# A nanobody against a Streptomyces LGFP repeat protein

The surface this nanobody covered on its target, an LGFP repeat-containing protein from Streptomyces, combined strands rich in aromatic side chains with neighbouring loops and helices. All structures and outcomes here were computed from models of the interface, not measured.

Target sequence, possibly one domain of the protein: MFQHGIVIWHPDAAFAVYGDILDKFWATDAERRWGFPTMDEADAGPAPNGTRGRYQFFEQGLFMWSPQTGTHVVHGAIYQAFNAGGHEGVFGYPVGDEADEPGGKVQKFQNASIHWNPDRGTWTTTN

Starting nanobody: QVQLVESGGGLVQPGGSLRLSCAASGFTVSTYNMAWFRQAPGKEREGVSWLSGYAGRTTYVDSVKDRFTISRHNANNTVYLQMNMLKPEDTAIYYCAADLGYQPGRDEKAWAYWGQGTQVTVSS

In silico complex, binder last:
């Protein structure tokens, strides 16, 4: 696989990965962790504070970027809660990667944090 | 429990229009990927149109592009398929499907929940 395997899986289904999203992709184990992109980068919606940014789905996660937050990946159970809870229009853009906390995981967004543990599933706290 | 109930099928003349409805319960249609599949007699079930949960992007198989429109109406938790310029080859049972993945998969095996289907017959 040429180095562009992380960008293009198949000529007939090729999608480009650019800029800050590409940098984040490479920094976090590229296609091995996230698979290949399933779309070209597109405009995401406004956050409650008016932040605007871009998104790109990969097979295993949602990369989101804004000038205020940089690029972070939303995946797994926290992605499901983000999706069910109203996306960046409710939570804002992710301001950090998923991180450890006692008993589980957390990801911080501009307007809220989404927590997860194996017993409770996900829940949100407002900022 | 997730449930999907299709309605709106029937007999229509070539060139006519029909609007299918998929009423959902047990989940919010705006959070799931939604799709319409169809199965003509003696054929495998095939995807027709897809609507992503995130961002609401729509996709169509080439044979229905510019004739069919998938949409959702969040207030009544329903997904629609508006079918215009119907042709005899559109005759099939139409199924609504839902899944909570990242993006809608093209293959029917990617879909967790299915309705029972509604018959569409295009004949003079």

Numbering runs sequentially along each chain, with no antibody scheme. Each variant was made from the parent, meaning the best design up to then, and compared with it. All mutations were in the binder.

## The CDR2 and CDR3 tyrosines and their neighbours

The first variant was Y54K + Y102T. In CDR2, Tyr54 lay against the target's Tyr55, Phe57, His87 and Glu88, hydrogen bonding to Glu88. In CDR3, Tyr102 contacted the target's Phe57, Gln60, Gly61, His75 and Tyr79, and hydrogen bonded to the backbone of Gln60 and Gly76. The variant came out far behind in the prediction and could not be placed reliably on the target. Losing two rings from an aromatic surface probably cost too much packing.

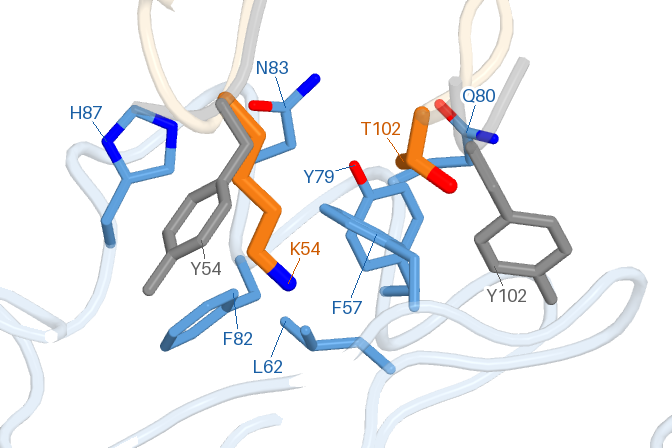
Y54K + Y102T overlaid on the parent's pose near target Phe57, Tyr79 and His87, with old side chains gray, new ones orange and target residues blue. The close-ups each come from a single predicted structure, whose polar contacts are dashed; only those that persist from model to model count as bonds in the text.

Y54H + R57S paired a smaller ring at 54 with replacement of Arg57, which rested against the target's Met39. Predicted binding was much weaker, with no dependable pose. Histidine may have been too short to stand in for tyrosine.

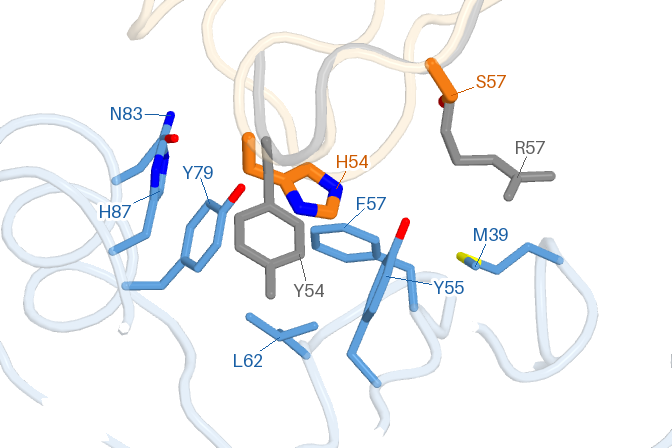
Y54H + R57S overlaid on the parent's pose near target Met39, Tyr55 and Phe57.

S30D + Y102P changed a CDR1 serine without lasting target contact, along with the CDR3 tyrosine. The predicted loss was large, and the binding geometry was uncertain. Proline was the likelier cause, since it constrains the backbone and offers neither an aromatic ring nor a hydroxyl.

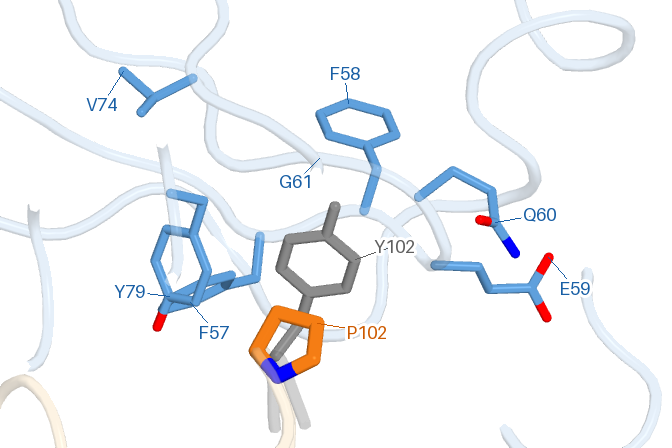
Y102P near target Phe57, Gln60, Gly61 and Tyr79.

Y54S + R57T put small hydroxyl-bearing residues where the binder had met the target's aromatic patch and Met39. It was predicted to bind worse and had no trustworthy placement. Serine presumably could not reach as far as tyrosine, though the contacts did not explain why this loss was milder than the earlier ones.

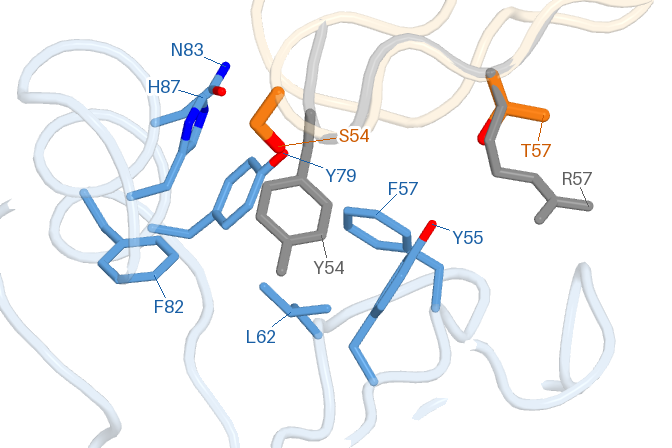
Y54S + R57T overlaid on the parent's pose near target Tyr55, Phe57 and His87.

S30R + Y54F added a positive charge at the non-contacting Ser30 and removed the hydroxyl from Tyr54, which hydrogen bonded to the target's Glu88. The pair was expected to hurt badly, and no clear pose emerged. That suggested the hydroxyl mattered, although Arg30 could also have been responsible.

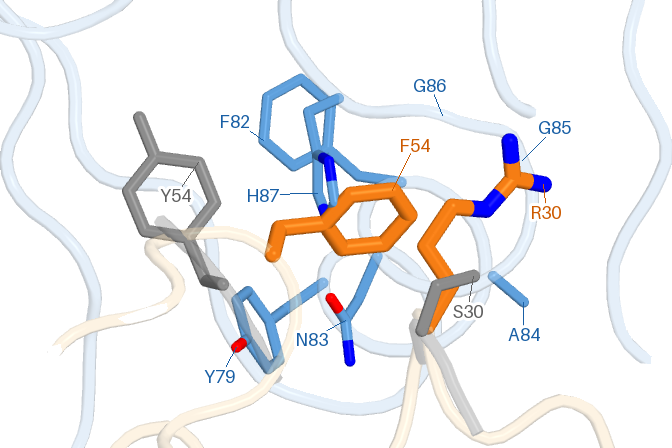
S30R + Y54F overlaid on the parent's pose near target Phe82, Asn83 and His87.

Y54V + R57T placed short, branched side chains at the same aromatic-patch and Met39 contacts. This variant fell far behind in the prediction, again without a reliable placement. Valine is hydrophobic, but it probably lacked the reach and flat face this site needed.

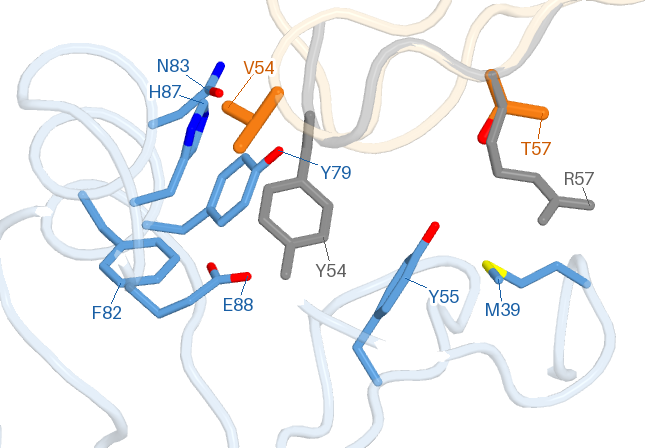
Y54V + R57T overlaid on the parent's pose near target Met39, Tyr55 and Glu88.

Y54V + Q103V left Arg57 alone and changed Gln103, which, like Tyr54, touched the target's Phe57. Binding was predicted to be far weaker, and the pose was unresolved. With Arg57 intact, suspicion fell more heavily on the shared Y54V. The starting design remained the parent.

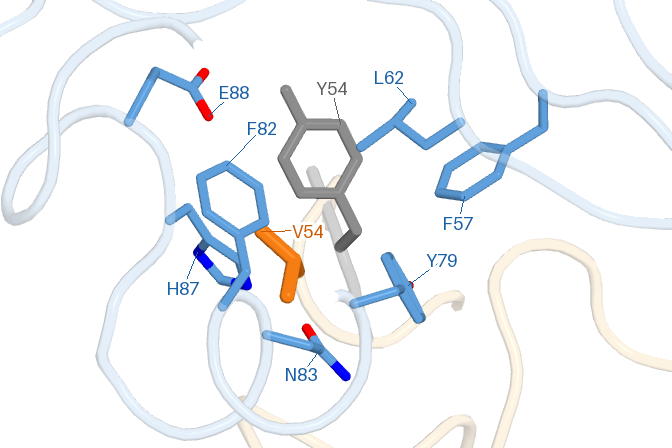
Y54V overlaid on the parent's pose near target Phe57, Leu62 and Glu88.

## Around the target's Glu88 and Thr38

Y32F + A55R changed Tyr32, which had no persistent target contact, and Ala55, which only grazed the target's Tyr55. The variant came out ahead in the prediction and became the parent. Arg55 formed a salt bridge with the target's Glu88, while Phe32 made no steady contact. The binder's Gln103 also gained a backbone hydrogen bond to the target's Thr38. A long, positive side chain reaching a nearby carboxylate was the most plausible explanation, though neither mutation was tested alone.

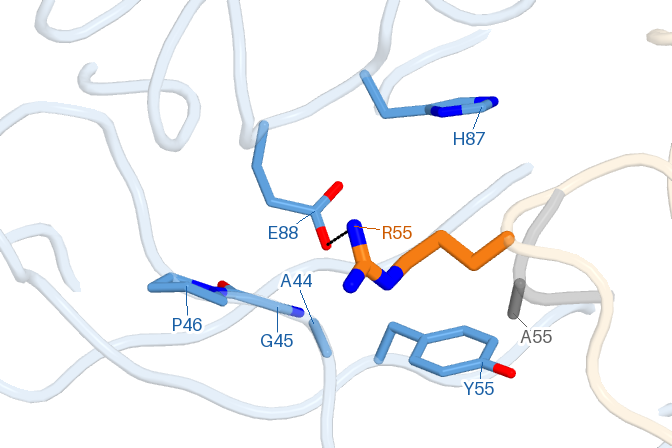
A55R near target Ala44, Tyr55, His87 and Glu88.

Next came Y54R + L100N. In this parent, Tyr54 lay against the target's Tyr55, Phe57, Leu62 and His87 and still hydrogen bonded to Glu88. Leu100 no longer had its original contact with the target's Gln80. The result was a large predicted loss with no dependable pose. Although arginine can pair with glutamate, it probably replaced the ring's packing poorly.

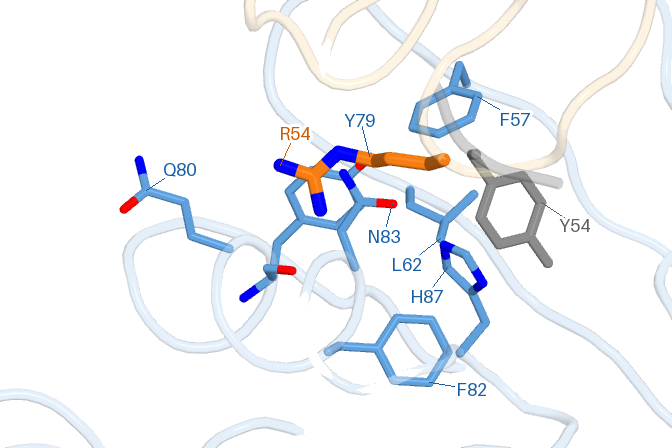
Y54R overlaid on the parent's pose near target Phe57, Leu62 and His87.

D99S + L100N + Q103E reworked CDR3. Asp99 and Leu100 had no stable target contacts, while Gln103 touched the target's Phe57 and bonded through its backbone to Thr38. The trio was predicted to bind better and was carried forward. Glu103 kept the same contacts, Ser99 and Asn100 made no lasting ones, and the binder's Arg57 gained a hydrogen bond to the target's Tyr55. The mutated residues' contacts did not explain the gain, which may have reflected a change in loop shape. L100N was tolerable here, pointing toward Y54R as the previous variant's problem.

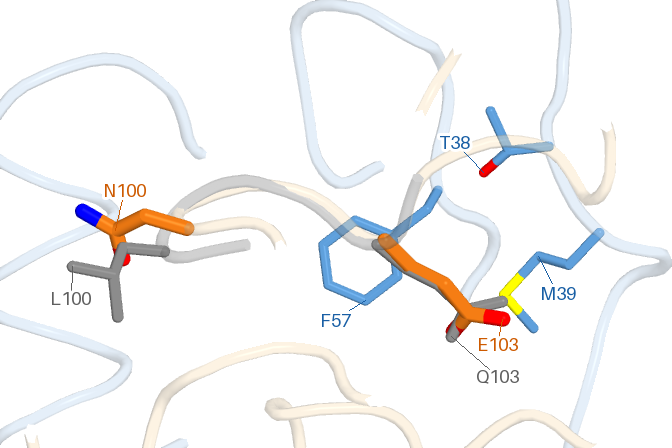
L100N and Q103E with target Thr38, Met39 and Phe57.

## The aromatic patch and its polar rim

Y54R + R57W replaced Tyr54, still in its aromatic site, and Arg57, which now contacted the target's Met39 and hydrogen bonded to its Tyr55. Predicted binding dropped sharply, and the complex had no well-defined arrangement. A ring at 57 apparently could not make up for losing one at 54.

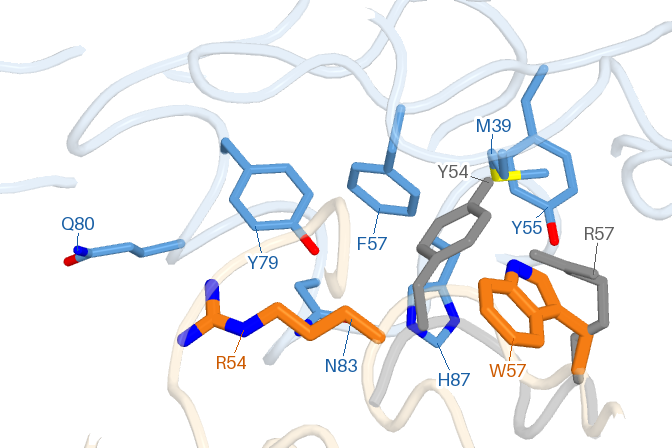
Y54R + R57W overlaid on the parent's pose near target Met39, Tyr55 and Phe57.

Y54R + R55A shifted the arginine along CDR2. Both original residues bonded to the target's Glu88, and Arg55 also touched its Ala44. The variant was predicted to bind far worse and could not be positioned with confidence. Giving up the ring and the existing salt bridge together probably left this loop poorly anchored.

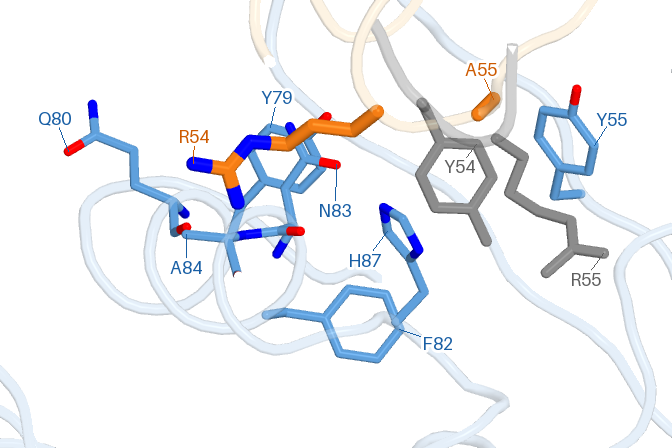
Y54R + R55A overlaid on the parent's pose near target Tyr55, Phe82 and His87.

Y102W + E103F added aromatic bulk to CDR3. Tyr102 had been bonded to the target backbone at Gln60 and Gly76, and Glu103 to Thr38, with both touching Phe57. The prediction put this variant well behind. Trp102 kept the tyrosine's packing partners and added the target's Glu59, but hydrogen bonded to that residue's backbone in place of the earlier ones. Phe103 still touched Phe57 but lost the Thr38 bond, while the binder's Gly53 gained a backbone hydrogen bond to the target's Asn83. The larger rings may have shifted the loop, disrupting polar contacts that extra packing could not replace.

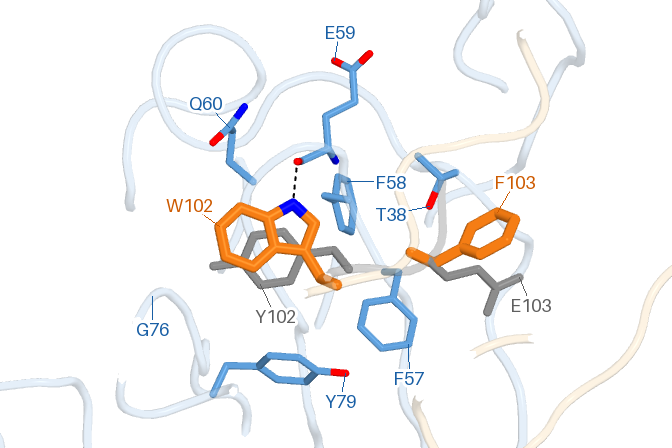
Y102W + E103F near target Thr38, Phe57, Glu59, Gln60 and Gly76.

G53D + E103Q changed Gly53, which only brushed the target's Asn83 and His87, and restored glutamine at the position contacting its Thr38 and Phe57. This gave a predicted gain and a new parent. Asp53 hydrogen bonded to Asn83 and Gln103 retained the contacts of Glu103, although the binder's Arg57 lost its contacts with the target's Met39 and Tyr55. A carboxylate suits an asparagine amide, so the new bond may have helped, but the reversion could also have contributed.

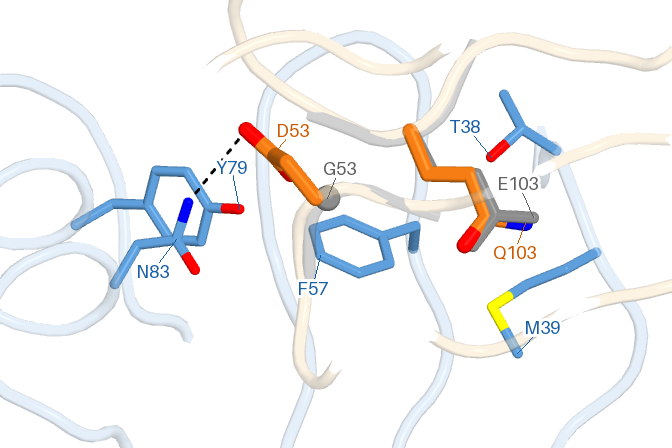
G53D + E103Q near target Thr38, Phe57 and Asn83.

Y54R + R55A was then tried on this parent. Tyr54 had kept its contacts, and Arg55 lay against the target's His87 and Glu88, forming the salt bridge. Predicted binding was much weaker. This time a pose was available: Arg54 took over the Glu88 salt bridge and touched the target's Tyr55, Phe57 and His87, but not Leu62, while Ala55 made no steady contact. A single arginine apparently could not do the work of tyrosine and arginine side by side.

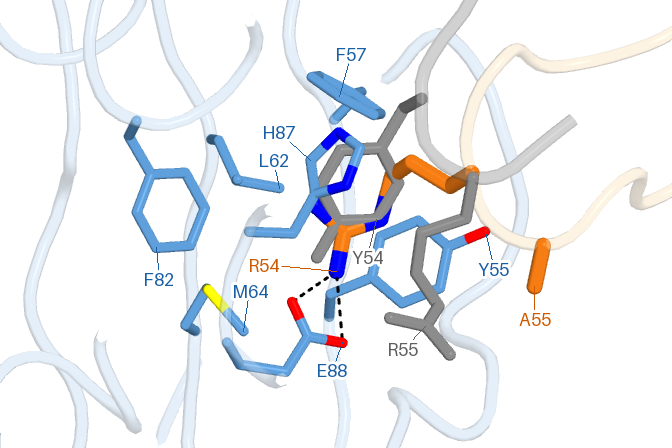
Y54R + R55A near target Tyr55, Phe57, Leu62, His87 and Glu88.

## What this surface wants from a binder

The best design carried Y32F + G53D + A55R + D99S + L100N. It was predicted to bind far better than the start, with moderate confidence in the modelled interface.

Final nanobody: QVQLVESGGGLVQPGGSLRLSCAASGFTVSTFNMAWFRQAPGKEREGVSWLSDYRGRTTYVDSVKDRFTISRHNANNTVYLQMNMLKPEDTAIYYCAASNGYQPGRDEKAWAYWGQGTQVTVSS

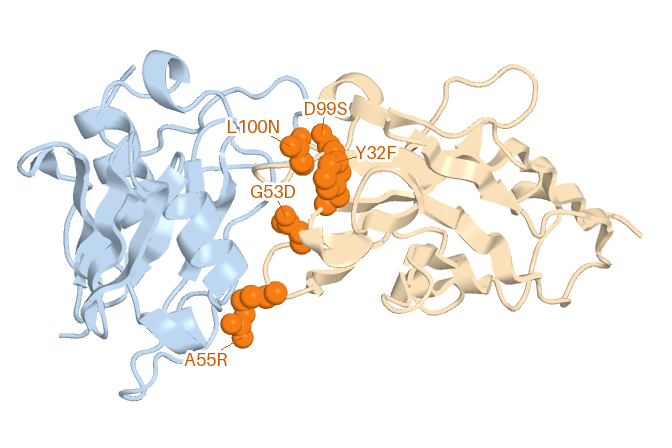
The final complex, with the target pale blue, the binder pale orange and side chains that differ from the start as orange spheres.

The predictions favored tyrosine at binder positions 54 and 102, each combining a ring against the target's aromatic surface with hydrogen bonding. Every variant replacing either came out behind, though each included another mutation. Beside Tyr54, the models favored arginine at 55 for the target's Glu88 and aspartate at 53 for its Asn83. At 103, glutamine and glutamate both preserved the contacts with the target's Phe57 and Thr38.

Binder Arg57 ended without steady contacts and looked less central. Also at the interface, binder Arg106 touched the target's Phe15, and binder Asp107 sat near the like-charged target Asp12, a possible repulsion that no variant tested.

The predictions argued against shrinking either tyrosine, trading Tyr54 for a positive charge, or adding bulk at 102 and 103 together. They favored keeping both rings and adding complementary polar partners around them.